Target, an ATPase with chaperone activity from Burkholderiales: MNDSITLPASFVSLYQPEGRTRPELPLREIAERHELCEDMAQMLAEPARALPLALGITEADVLERMHAVAGADDTGLSPAEATWVVRRLAELLGWPDPGA

Starting antibody Fv, numbered sequentially along each chain: VH: EVQLVESGGGLVQPGGSLRLSCAASGFTFRRFNMNWVRQAPGKGLEWVGEIRSFVASSTTHYAESVKGRFTISRDDSKNSLYLQMNSLKTEDTAVYYCARLKKSYGVRNPKEYHESPWGQGTTVTVSS VL: DIVMTQTPLSLSVTPGQPASISCKSSQSLLNLLGKNNLNWVLQKPGQSPQRLIYEASNRASGVPDRFSGSGSGTDFTLKISRVEAEDVGVYYCMQDYGPPTFGQGTKLEIK

The predicted pose of the binder on its target:
Amino acid sequence: MNDSITLPASFVSLYQPEGRTRPELPLREIAERHELCEDMAQMLAEPARALPLALGITEADVLERMHAVAGADDTGLSPAEATWVVRRLAELLGWPDPGA
Amino acid sequence: EVQLVESGGGLVQPGGSLRLSCAASGFTFRRFNMNWVRQAPGKGLEWVGEIRSFVASSTTHYAESVKGRFTISRDDSKNSLYLQMNSLKTEDTAVYYCARLKKSYGVRNPKEYHESPWGQGTTVTVSS
Amino acid sequence: DIVMTQTPLSLSVTPGQPASISCKSSQSLLNLLGKNNLNWVLQKPGQSPQRLIYEASNRASGVPDRFSGSGSGTDFTLKISRVEAEDVGVYYCMQDYGPPTFGQGTKLEIK
């Protein structure tokens, strides 16, 4: 068995053209992007958990702020990757999934 | 242990060129933006420029005073940061530091995320 | 673009007495995470700079608890509750909200 890291289907699909099953990037490169996005979601969890109480805003409002953070120019994330990060962050926090 | 070590400083004439290096260790270098900061003799700290991480396409930004004359680059395979200085002026005389100034959101380790290491500096003297 | 203004630029303190340094930014440093992108950096004589405080009020690893930072938005303060001889040097505030910029520095001397 040659499986040290398993990629979530939801992440691999970010690199699949509509109607295709083969991703547009080598799986090695996708795995590196996944590690970056997962690390960002994990790092954002602590500040995100604190904001509803600290600012008196909703969990959805916090996730919108986190989307702006993940999508900032200096992150290097694509819009699809930033959305994935925010949805993963919601999952880590036990919050409603902001996407459809 | 996180370390940043600058080298390549020296004496150069006005109009000359010099290339500084910064060797990094102890952290995931490719995940971080890197900065050059300088300090003229008897003066305060002045930001020179930054190069963003590989994941942000290693884009560069410069202080107005050096724009067009200085070029920042990085080699992530060697964990190295560089500053190419051309058309040097006497006012470029300074100690040059490499530093990690901004947090990286792509790093989950709290120690690494919050650290802001500076090198020991390398001295550049521009004099005839 | 973000101008950082420190006061005072020089401070002479009797050992054991408190010291206070003010830093004002030309725009708010509060980010979307609810954190102030304001740092305090100390450069001791003959040494390279080292960060003392990040996010306005958090001490960096190994920084004594006599150092404290406070403030939010545009107005920030570094306090040293009891100045010691080893605290001499130049203190800079630095913002990392945008491209980093530094205050002019505050030279702390004993006596």

All structures and binding outcomes here are computed predictions, not measurements.

## Variant 1

Does mutating VH valine 55 to proline and VH glycine 106 to glutamate weaken or strengthen binding?

Result: Predicted binding weakens sharply. In the starting design, VH Val55 rests on target Leu36, and VH Gly106 grazes target Leu36, Asp39 and Met40. The variant cannot be placed reliably. Proline may distort CDR-H2, or glutamate may repel target Asp39. The starting design remains the incumbent.

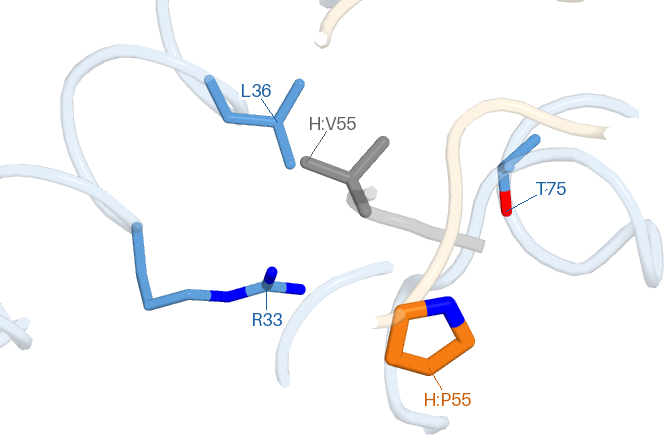
VH valine 55 to proline, overlaid on the incumbent's pose, with the old side chain gray, the new orange, and target Arg33, Leu36 and Thr75 blue. These views use one predicted model apiece and draw its polar contacts as dashes; a bond that most other predictions lack is treated as absent in the text.

## Variant 2

What does mutating VH arginine 30 to lysine and VH arginine 108 to serine do to binding?

Result: It severely impairs modelled binding. The arginines form salt bridges with target Glu32 and Asp39, respectively, and no dependable pose emerges without them. Lysine keeps its position's charge, so serine is the likelier culprit.

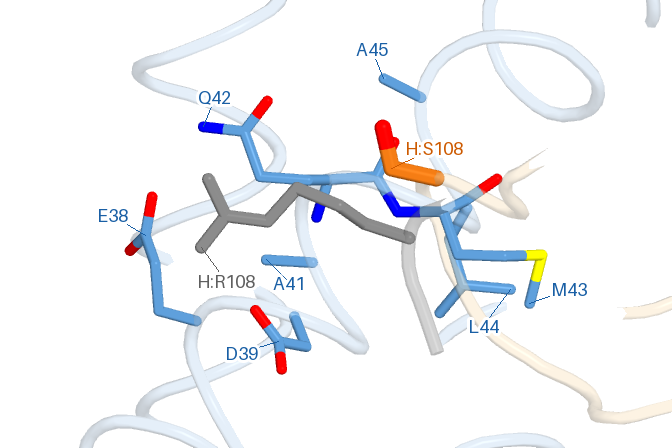
VH arginine 108 to serine, overlaid near target Asp39, Gln42 and Met43.

## Variant 3

Does mutating VH arginine 30 to asparagine and VH arginine 52 to lysine improve affinity?

Result: Yes, predicted affinity improves. VH Lys52 forms a salt bridge with target Asp74, where arginine only packs, and VH Arg108 gains contact with target Met43. These gains apparently outweigh the losses: the bridges from VH Arg30 to target Glu32 and VH Arg31 to target Glu35, and VL Leu33's contact with target Pro47. Both mutations carry forward.

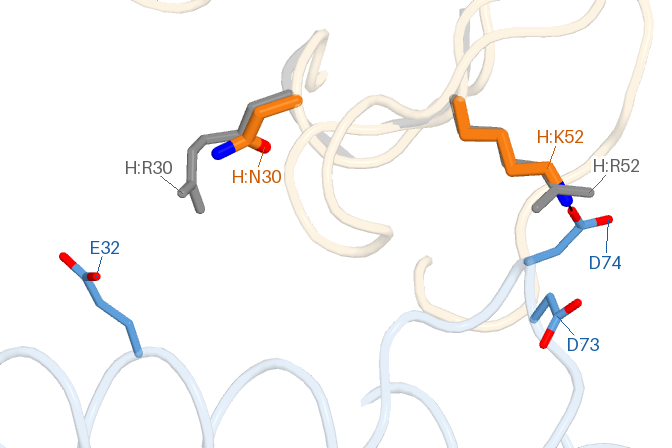
VH arginine 52 to lysine and arginine 30 to asparagine, with target Glu32, Asp73 and Asp74.

## Variant 4

How does affinity change on mutating VH tyrosine 105 to alanine and VH tyrosine 113 to phenylalanine?

Result: Predicted affinity falls steeply. In the incumbent, VH Tyr105 lies against target Val69 and VH Tyr113 against target Met43. The variant has no trustworthy pose. Phenylalanine preserves a ring, so the hydrophobic gap left by alanine is the stronger suspect.

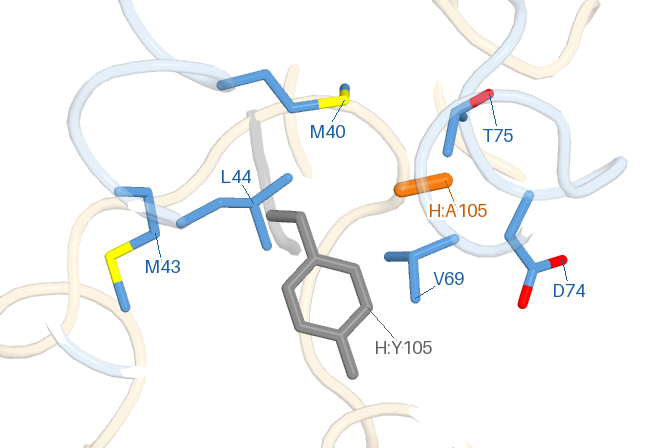
VH tyrosine 105 to alanine, overlaid near target Met40, Met43 and Val69.

## Variant 5

How would you describe the impact of mutating VH lysine 52 to arginine and VL leucine 32 to tryptophan?

Result: Strongly negative, the prediction suggests. VH Lys52 bridges to target Asp74, while VL Leu32 touches target Val69 and Arg65, making a backbone hydrogen bond to the latter. The variant finds no convincing fit. Since the starting design accommodates VH Arg52, tryptophan's bulk may be the larger problem.

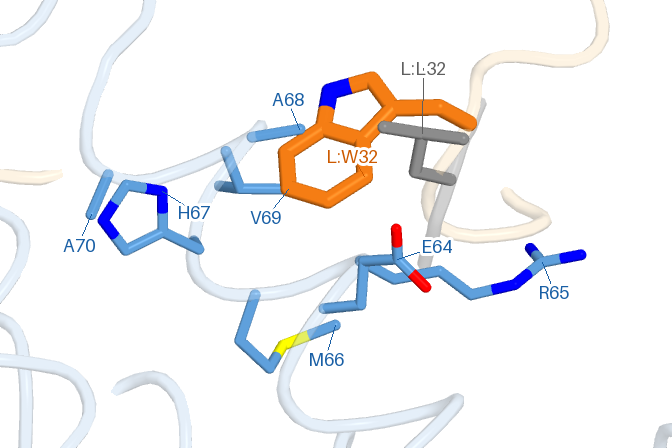
VL leucine 32 to tryptophan, overlaid near target Arg65, Ala68 and Val69.

## Variant 6

Does mutating VH valine 55 to threonine and VH tyrosine 105 to serine weaken or strengthen binding?

Result: Computed binding weakens greatly. The original residues cover target Leu36 and Val69, respectively. Small polar side chains probably suit these hydrophobic spots poorly, though the variant's pose is too uncertain to confirm it.

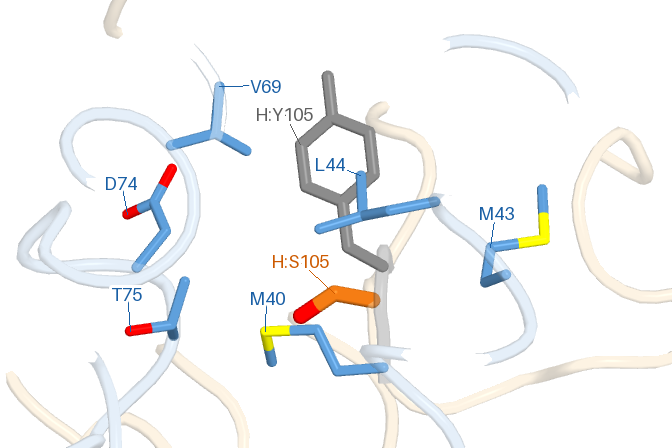
VH tyrosine 105 to serine, overlaid near target Met40, Leu44 and Val69.

## Variant 7

What does mutating VH glycine 106 to tyrosine and VH arginine 108 to serine do to binding?

Result: It badly impairs predicted binding. VH Arg108 pairs with target Asp39 and lies along target Gln42 and Met43. Its removal again accompanies an unreliable pose, which could mask any effect of tyrosine near target Leu36 and Met40.

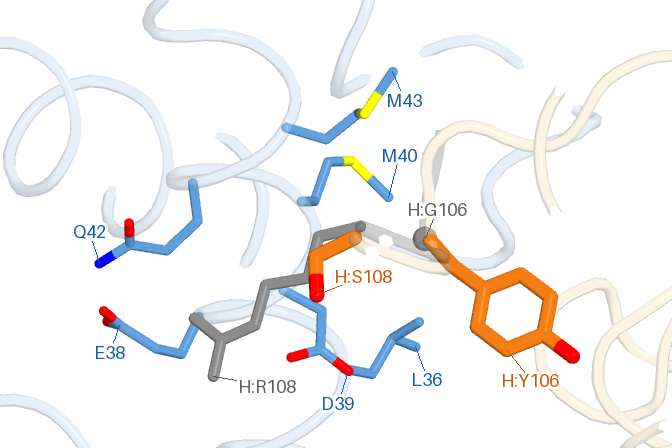
VH glycine 106 to tyrosine and arginine 108 to serine, overlaid near target Leu36, Asp39 and Met40.

## Variant 8

Does mutating VH proline 110 to lysine and VL asparagine 31 to aspartate improve affinity?

Result: Yes, modelled affinity improves. Neither original residue holds a steady contact. VH Lys110 now forms a salt bridge with target Glu46, and VL Asp31 just brushes target Arg65, so complementary charge plausibly helps. VL Leu33 trades target Val69 for Pro47, and VH Arg108 leaves target Met43. Both mutations join the incumbent.

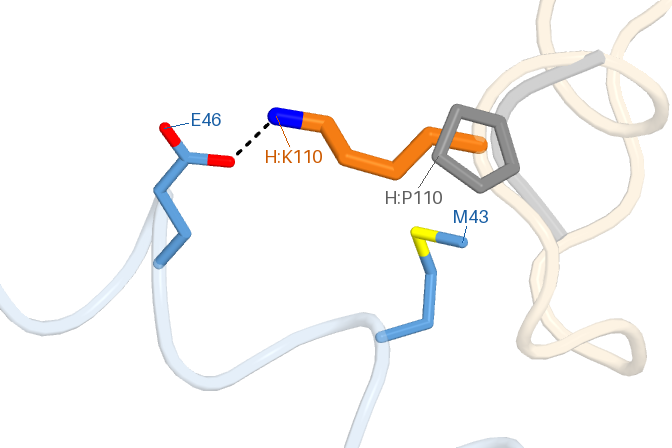
VH proline 110 to lysine, with target Met43 and Glu46.

## Variant 9

How does affinity change on mutating VH serine 53 to valine and VH arginine 108 to glycine?

Result: Predicted affinity falls sharply. VH Ser53 only skims target Asp74, whereas VH Arg108 bridges to target Asp39 and contacts target Gln42. No reliable pose remains, and suspicion again falls on the lost arginine, although it is not changed alone.

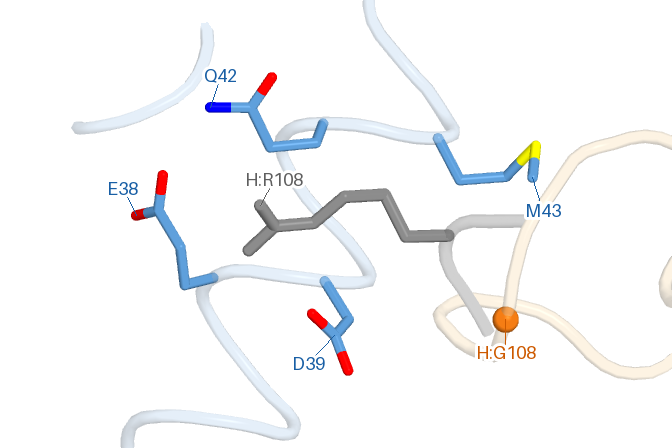
VH arginine 108 to glycine, overlaid near target Asp39 and Gln42.

## Variant 10

What is the impact of mutating VH valine 55 to proline and VL leucine 32 to glycine?

Result: Very negative, as modelled. Glycine removes the side chain resting on target Arg65 and Val69, while proline may reshape the loop over target Leu36. Either could explain why the variant lacks a credible pose.

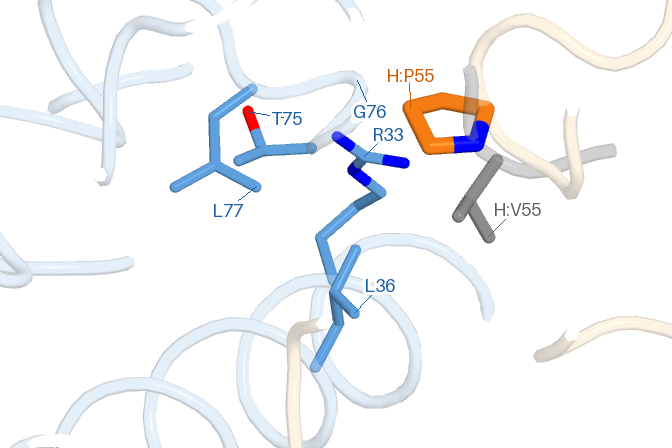
VH valine 55 to proline, overlaid near target Leu36, Thr75 and Gly76.

## Variant 11

Does mutating VH alanine 56 to asparagine and VH lysine 102 to tyrosine weaken or strengthen binding?

Result: Predicted binding is far weaker. Both original residues meet target Asp74, alanine by packing and lysine by a salt bridge. The variant's placement is uncertain, but lost charge or crowding at this target loop may be responsible.

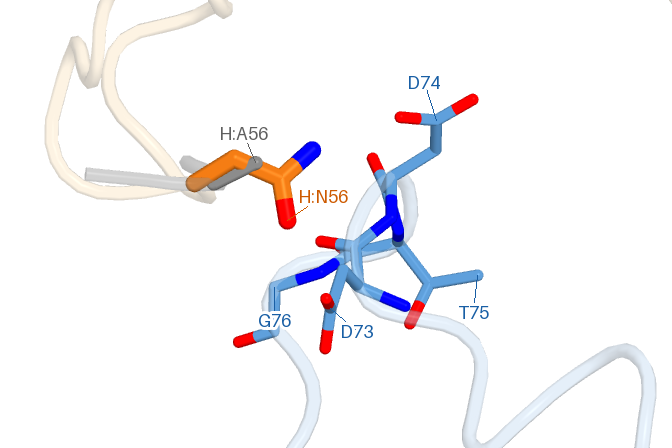
VH alanine 56 to asparagine, overlaid near target Asp73, Asp74 and Thr75.

## Variant 12

What does mutating VH glycine 106 to phenylalanine and VL glycine 34 to leucine do to binding?

Result: It enhances predicted binding. Where the glycines hardly reach the target, VH Phe106 nestles among target Leu36, Met40, Thr75 and Leu77, and VL Leu34 meets target Leu51 and Leu55. VH Phe54 also gains target Glu32 and Leu36, and VH Val55 gains target Gly76, while VH Ala56 loses target Asp74. Burying more hydrophobic surface probably explains the improvement, and both mutations are kept.

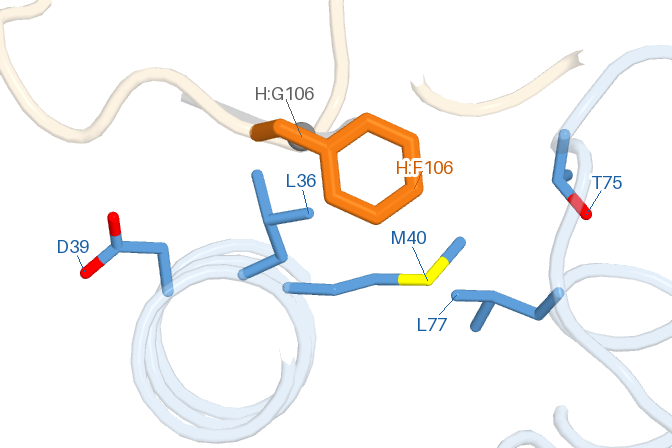
VH glycine 106 to phenylalanine, with target Leu36, Met40, Thr75 and Leu77.

## Variant 13

Does mutating VH phenylalanine 54 to asparagine and VL leucine 32 to tyrosine improve affinity?

Result: No, computed affinity drops. VL Tyr32 preserves the backbone hydrogen bond to target Arg65 and the packing against target Arg65, Ala68 and Val69. VH Asn54, however, loses the ring's contacts with target Glu32 and Leu36, which seems the likelier cause.

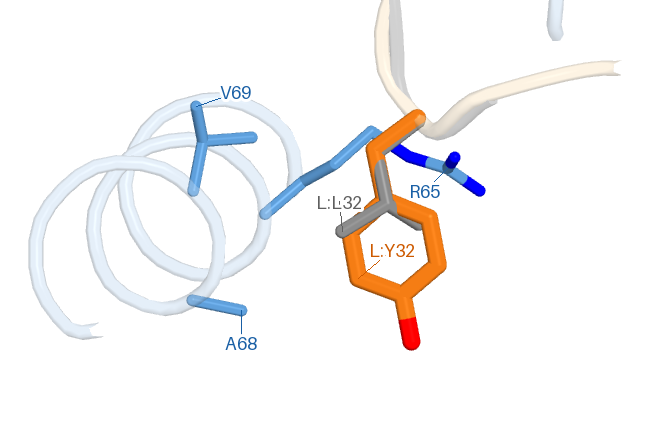
VL leucine 32 to tyrosine, with target Arg65, Ala68 and Val69.

## Variant 14

How does affinity change on mutating VH phenylalanine 106 to threonine and VL leucine 33 to tryptophan?

Result: Predicted affinity falls a long way. VH Thr106 retains only target Leu36, VH Phe54 disengages, and VH Val55 loses target Gly76. VL Trp33 keeps target Leu44, Pro47 and Met66 and adds Val69, while VH Lys52 and Ala56 regain target Asp74. Those gains apparently cannot replace the phenylalanine's hydrophobic packing.

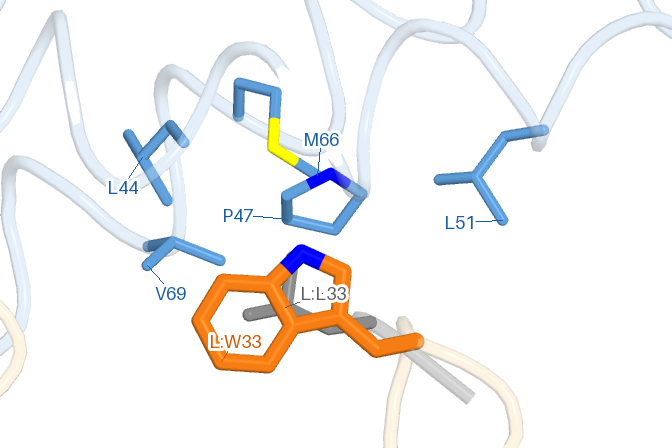
VL leucine 33 to tryptophan, with target Leu44, Pro47, Met66 and Val69.

## Variant 15

How would you describe the impact of mutating VH tyrosine 113 to isoleucine and VL leucine 34 to aspartate?

Result: Negligible, by prediction. VH Ile113 nearly loses target Met43, but VH Tyr105 picks it up, perhaps compensating. VL Asp34 keeps target Leu55 and loses Leu51, suggesting that this position need not be hydrophobic. The incumbent stays.

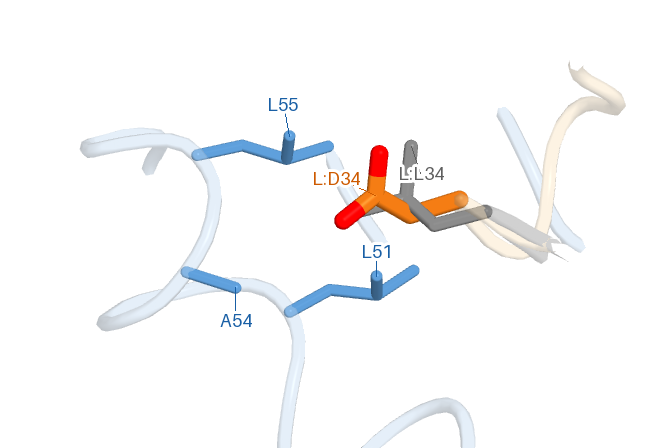
VL leucine 34 to aspartate, with target Leu51, Ala54 and Leu55.

## What does this target want?

The best design is variant 12, predicted to bind far better than the start: VH: EVQLVESGGGLVQPGGSLRLSCAASGFTFNRFNMNWVRQAPGKGLEWVGEIKSFVASSTTHYAESVKGRFTISRDDSKNSLYLQMNSLKTEDTAVYYCARLKKSYFVRNKKEYHESPWGQGTTVTVSS VL: DIVMTQTPLSLSVTPGQPASISCKSSQSLLDLLLKNNLNWVLQKPGQSPQRLIYEASNRASGVPDRFSGSGSGTDFTLKISRVEAEDVGVYYCMQDYGPPTFGQGTKLEIK

It carries the new residues VH Asn30, Lys52, Phe106 and Lys110, and VL Asp31 and Leu34.

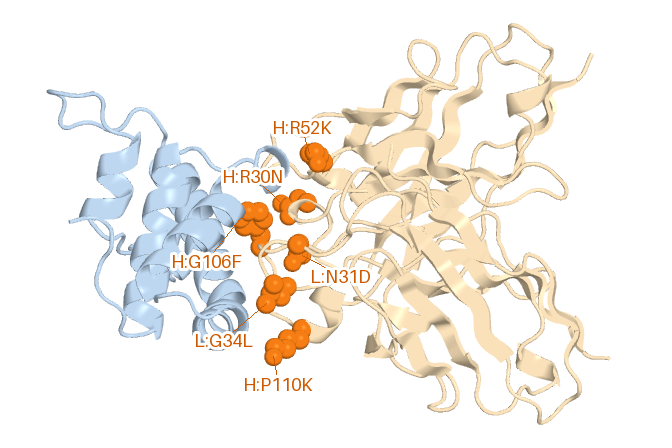
The final complex, with the target pale blue, the binder pale orange and the mutated side chains as orange spheres.

The predictions favor broad hydrophobic coverage. Aromatic VH Phe54 and Phe106 join VH Val55 around target Leu36, while VH Tyr105 covers target Met40, Leu44 and Val69. VL Leu32 and Leu33 extend the packing across target Pro47, Arg65 and Met66.

They also favor positive side chains facing the target's acids: VH Arg31 at Glu35 and Asp39, VH Arg108 at Asp39, and VH Lys110 at Glu46. VH positions 30 and 113 and VL position 34 appear more forgiving.

Because the mutations come in pairs, individual roles remain inferences. Still, the predictions argue against removing the charge of VH Arg108, replacing the rings at VH 54, 105 or 106 with small residues, placing proline at VH 55, or putting glycine or tryptophan at VL 32.